# Fitting a helical minibinder to a DUF2017 protein

A surface that mixes greasy side chains with charged ones sets a binder a difficult task: it must cover the nonpolar patches without leaving charges stripped of water and unpaired. The site on this DUF2017 domain-containing protein from an Opitutae bacterium posed that problem, with tryptophan, phenylalanine and leucines lying among arginines and acidic residues.

Target sequence: MIKFDLQVSLSFLEALLPYLGKVLRETSGRFAGERFALPKSGDEDLNAAWREGLIEDGRADRLTFSRLLGNPKLARGQVEIPVDDVDDVLRGMTELRIHLREHGLKSVNDEDLENGRIQIESLQQNVRIAYLGYILLAEMQERLIQEVS

Starting binder sequence: MSRRGIKALLAKLGRIVYKLFKASVSVYYEEAYDEMVEAMDGIIDEVLENADDDDDAEEIREIVYEFADSLLDAFDDYLRLLSRLSFGRRRRRR

The 94-residue binder met the site with helix 1, helix 3 and the loop that follows it. All structures here were computed, and every change in binding is a model's judgment of the interface, not a measurement. Each mutant carried one change and was compared with the incumbent, the best design up to that point.

## Helix 1 between the target's Trp50 and Arg91

Y18D was predicted to diminish binding severely. The binder's Tyr18 had rested against the target's Trp50 and Leu54, and with aspartate there the model found no reliable way to dock the binder. Replacing a broad ring with a short, charged group probably both uncovered this nonpolar patch and put a charge where it was poorly tolerated.

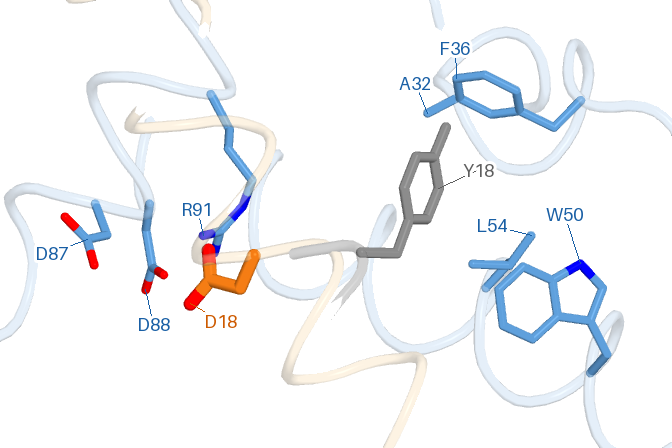
Y18D overlaid on the earlier design's pose near the target's Trp50 and Leu54, with the old side chain gray, the new one orange and target residues blue. In every panel, a dashed line is a polar contact in that particular model; the text counts only contacts that most of the models share.

With K22Q, computed binding stayed about level, and the starting design remained the incumbent. Glutamine lay against the target's Arg91 just as lysine had, suggesting that this contact did not depend on a positive charge.

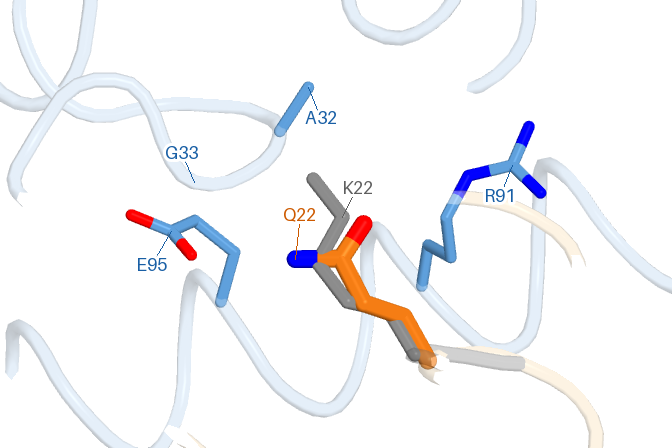
K22Q beside the target's Arg91 and Glu95.

Computed binding went down with G14L. The binder's Gly14 had only grazed the target's Trp50, and leucine did no more. Meanwhile, the binder's Leu10 lost touch with the target's Leu46, and its Tyr18 with the target's Leu54. The added bulk may have disturbed the seating of the helix.

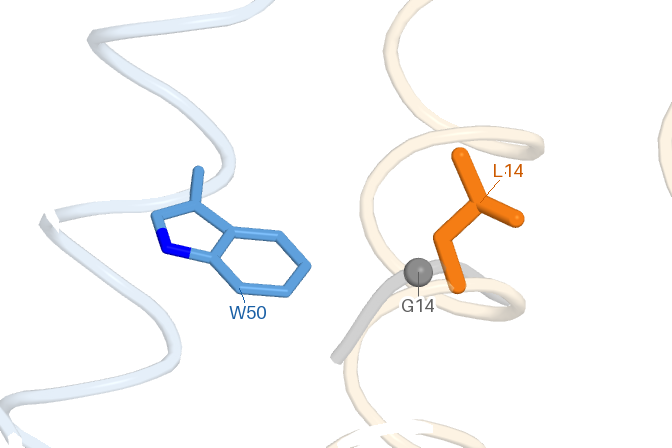
G14L next to the target's Trp50.

A23L was predicted to boost binding and became the incumbent. Alanine had reached only the target's Asp87, whereas leucine also touched Leu90 and Arg91, plausibly covering nonpolar surface that a methyl group left open. Two hydrogen bonds appeared elsewhere, from the binder's Tyr18 to the target's Gly33 backbone and from the binder's Tyr78 to the target's Glu95.

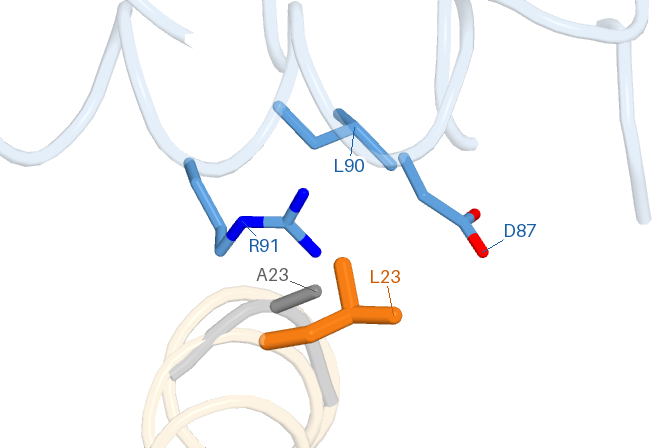
A23L with the target's Asp87, Leu90 and Arg91.

## The face of helix 3

Y78W, made on the new incumbent, sent computed binding sharply down. The binder's Tyr78 had fitted against the target's Gly33, Glu95 and Ile98, hydrogen-bonding to the glutamate. Tryptophan exchanged these contacts for one with the target's Phe36, and the binder shifted, pulling its Tyr18 away from the target's Gly33 and Trp50. The larger ring, which lacks a hydroxyl, apparently could not occupy the same niche.

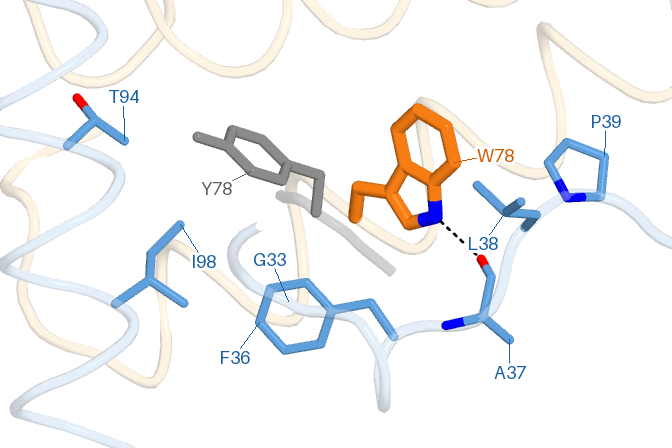
Y78W among the target's Gly33, Phe36 and Ile98.

A74Q was also predicted to diminish binding, though less steeply. Alanine had nestled against the target's Ala37, while glutamine merely brushed Arg35 and Trp50, and the binder's Tyr18 lost its hydrogen bond. A long polar side chain seemed a poor match for this close approach.

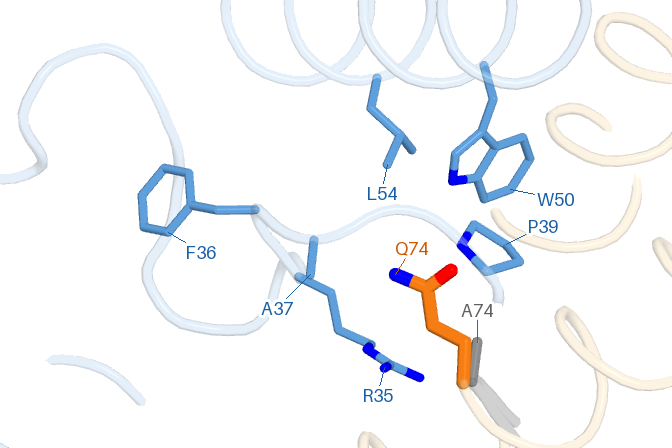
A74Q near the target's Arg35, Ala37 and Trp50.

## Helix 1 and the loop beyond helix 3

A11M brought a large fall in computed binding. The binder's Ala11 had touched the target's Ala49, and methionine extended that contact to Leu46 and Trp50. However, the binder's Lys7 lost its packing against the target's Asp43, and its Tyr18 left the target's Gly33. The long side chain may have made its own contacts at the cost of displacing the helix.

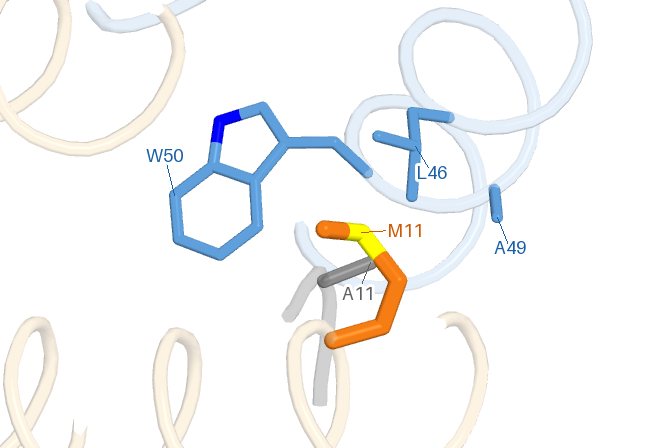
A11M against the target's Leu46, Ala49 and Trp50.

L23K was predicted to diminish binding. Lysine formed a salt bridge with the target's Asp87 and still touched Leu90, but gave up leucine's contact with Arg91. An exposed ion pair often yields little because both partners must shed water, and the arginine's nearby positive charge may have reduced the benefit further.

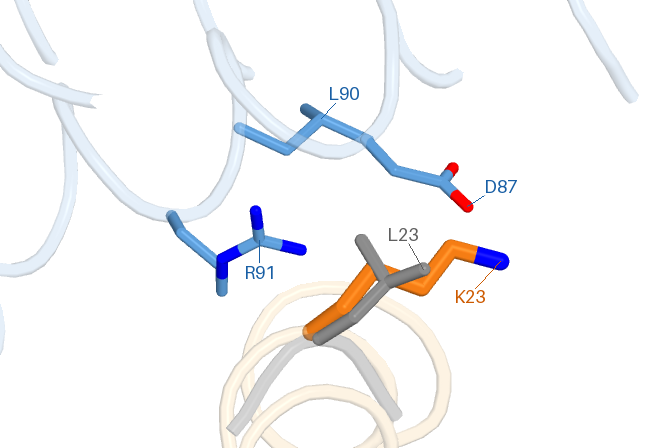
L23K beside the target's Asp87, Leu90 and Arg91.

In the loop, L85Y drove computed binding far down. The binder's Leu85 had sat in a pocket lined by the target's Arg97, Ile98, Arg101 and Tyr134. Tyrosine retained only the Arg101 contact, as though its long, rigid ring could not enter.

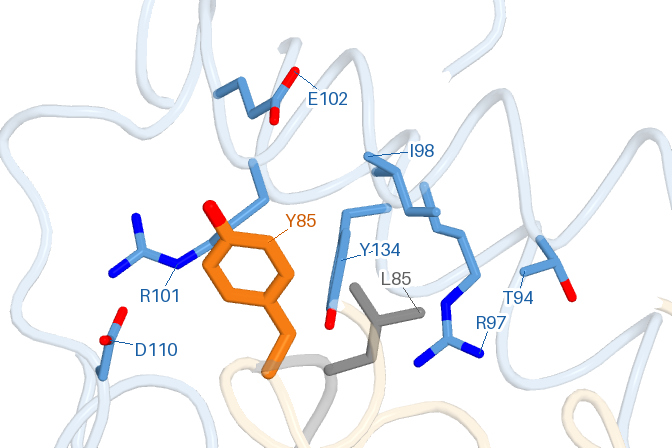
L85Y with the target's Arg97, Ile98, Arg101 and Tyr134.

L85I left computed binding essentially unchanged, so leucine was kept. Isoleucine reached the same target residues, suggesting that the pocket accepted an aliphatic side chain of this size with either branching pattern.

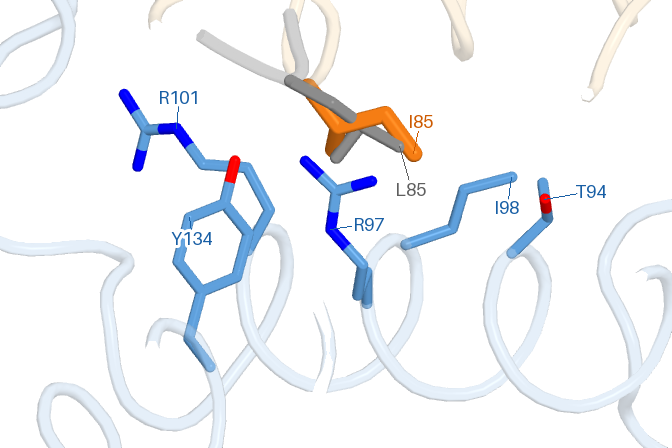
L85I among the target's Arg97, Ile98, Arg101 and Tyr134.

## Helix 1 from the target's Ala49 to Thr94

Computed binding went down with A11G. Glycine made only glancing contact with the target's Leu46, Ala49 and Trp50, and both binder tyrosines, Tyr18 and Tyr78, drew away from the target's Gly33. Removing the methyl group probably left a gap, and glycine also tends to destabilize helices.

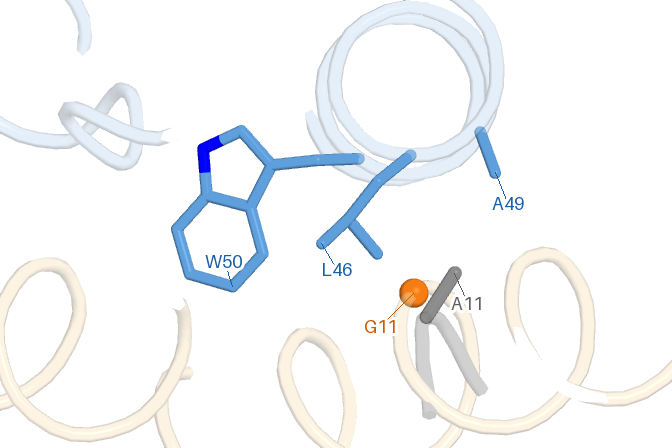
A11G facing the target's Leu46, Ala49 and Trp50.

L23N was predicted to diminish binding. Asparagine stayed against the target's Asp87 and hydrogen-bonded to Arg91, but no longer reached Leu90. As with lysine, a new polar interaction apparently could not replace leucine's nonpolar coverage.

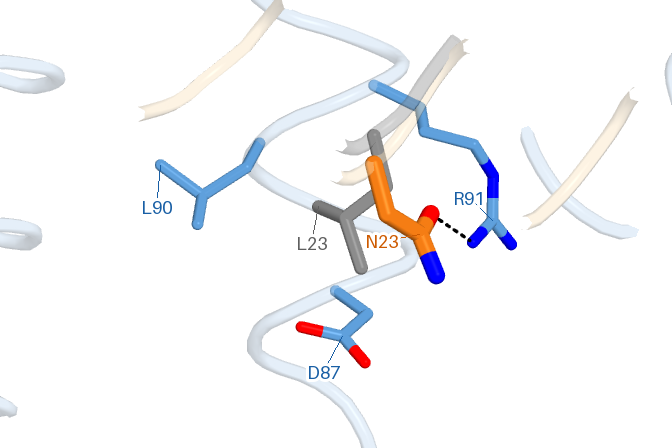
L23N near the target's Asp87, Leu90 and Arg91.

With S26D, computed binding dropped steeply. Aspartate kept serine's hydrogen bond to the target's Thr94 and pressed against that residue too, while the binder's tyrosines lost some packing. These contacts did not fully explain so large a drop, although partly burying an unpaired charge is one possible cause.

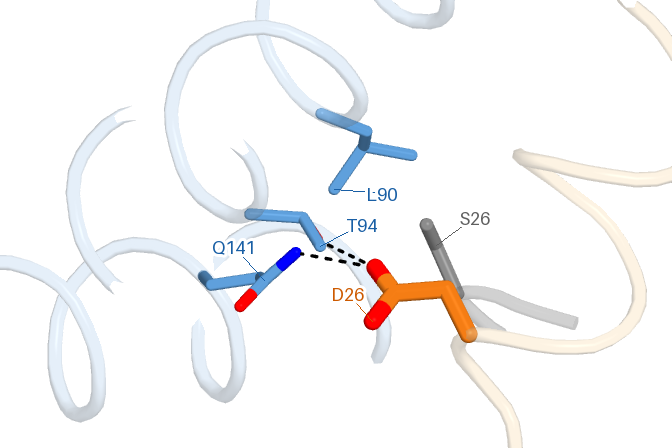
S26D with the target's Leu90, Thr94 and Gln141.

A11V sent computed binding up, and the mutant, which also carried A23L, became the incumbent. Valine kept alanine's contact with the target's Ala49 and added Trp50. Nearby, the binder's Lys7 gained contact with the target's Leu46, and its Arg15 formed a salt bridge with the target's Glu56. Taken with the glycine and methionine mutants, this suggested a shallow space that a compact side chain could fill but a long one overfilled.

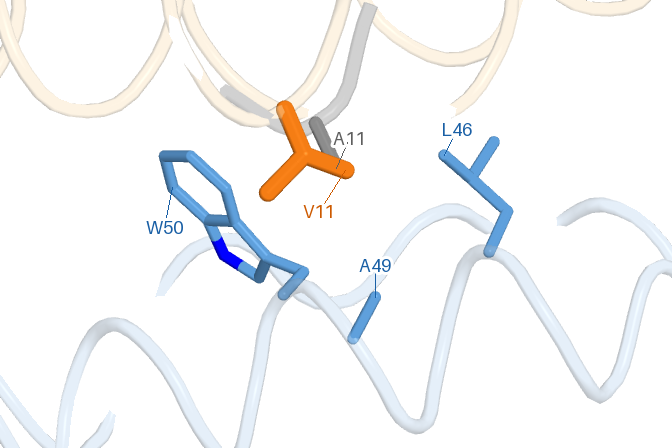
A11V against the target's Leu46, Ala49 and Trp50.

K22Q, repeated on this incumbent, again made no appreciable difference to computed binding and was not retained. Both side chains leaned on the target's Arg91, as they had in the starting background.

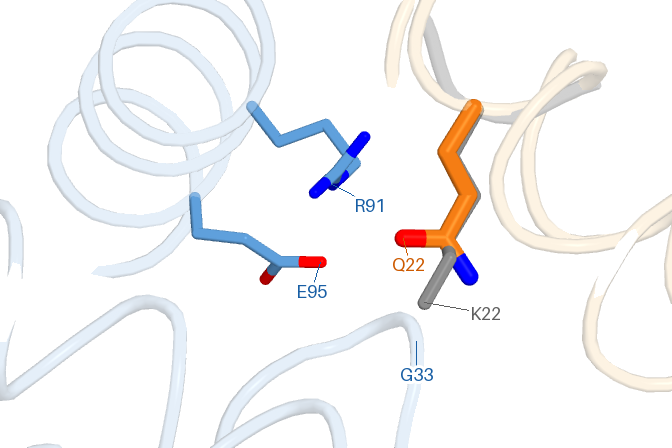
K22Q near the target's Gly33, Arg91 and Glu95.

## What the site asks of a binder

The best design combined A11V and A23L. It was predicted to bind far better than the starting design, and its interface was modelled with confidence.

Final binder sequence: MSRRGIKALLVKLGRIVYKLFKLSVSVYYEEAYDEMVEAMDGIIDEVLENADDDDDAEEIREIVYEFADSLLDAFDDYLRLLSRLSFGRRRRRR

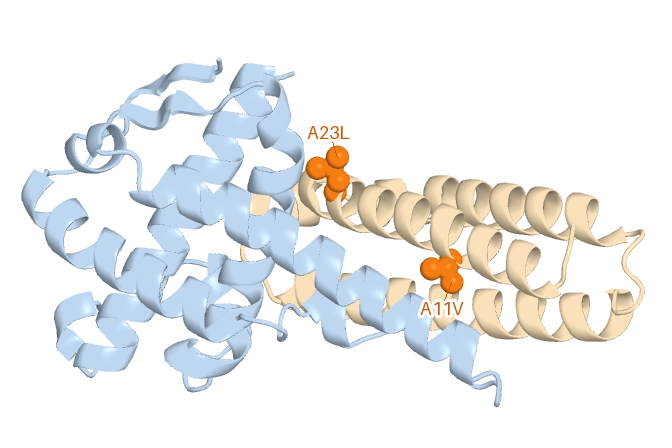
The final complex, with the target pale blue, the binder pale orange and the side chains that differ from the start shown as orange spheres.

On helix 1, the predictions favored a compact nonpolar residue, valine, at binder position 11 against the target's Ala49 and Trp50, and leucine at position 23 over the target's Asp87 and Leu90. They also favored keeping Tyr18 across the target's Trp50 and Leu54, and a small neutral hydrogen-bonding residue at position 26 beside the target's Thr94. Position 22 accepted lysine or glutamine.

On helix 3 and the loop, they favored tyrosine at binder position 78, within reach of the target's Glu95, and leucine or isoleucine at position 85, in the pocket by the target's Ile98 and Tyr134. The binder's Lys7, Arg15 and Arg84 supplied salt bridges to acidic target residues, though their importance went untested.

The predictions disfavored enlarging the binder's Gly14 or Ala74, larger rings at 78 or 85, aspartate at 18 or 26, polar replacements for leucine at 23, and either glycine or methionine at 11. Overall, they favored nonpolar side chains sized to the available space, added without disturbing the contacts that both binder tyrosines made with the target.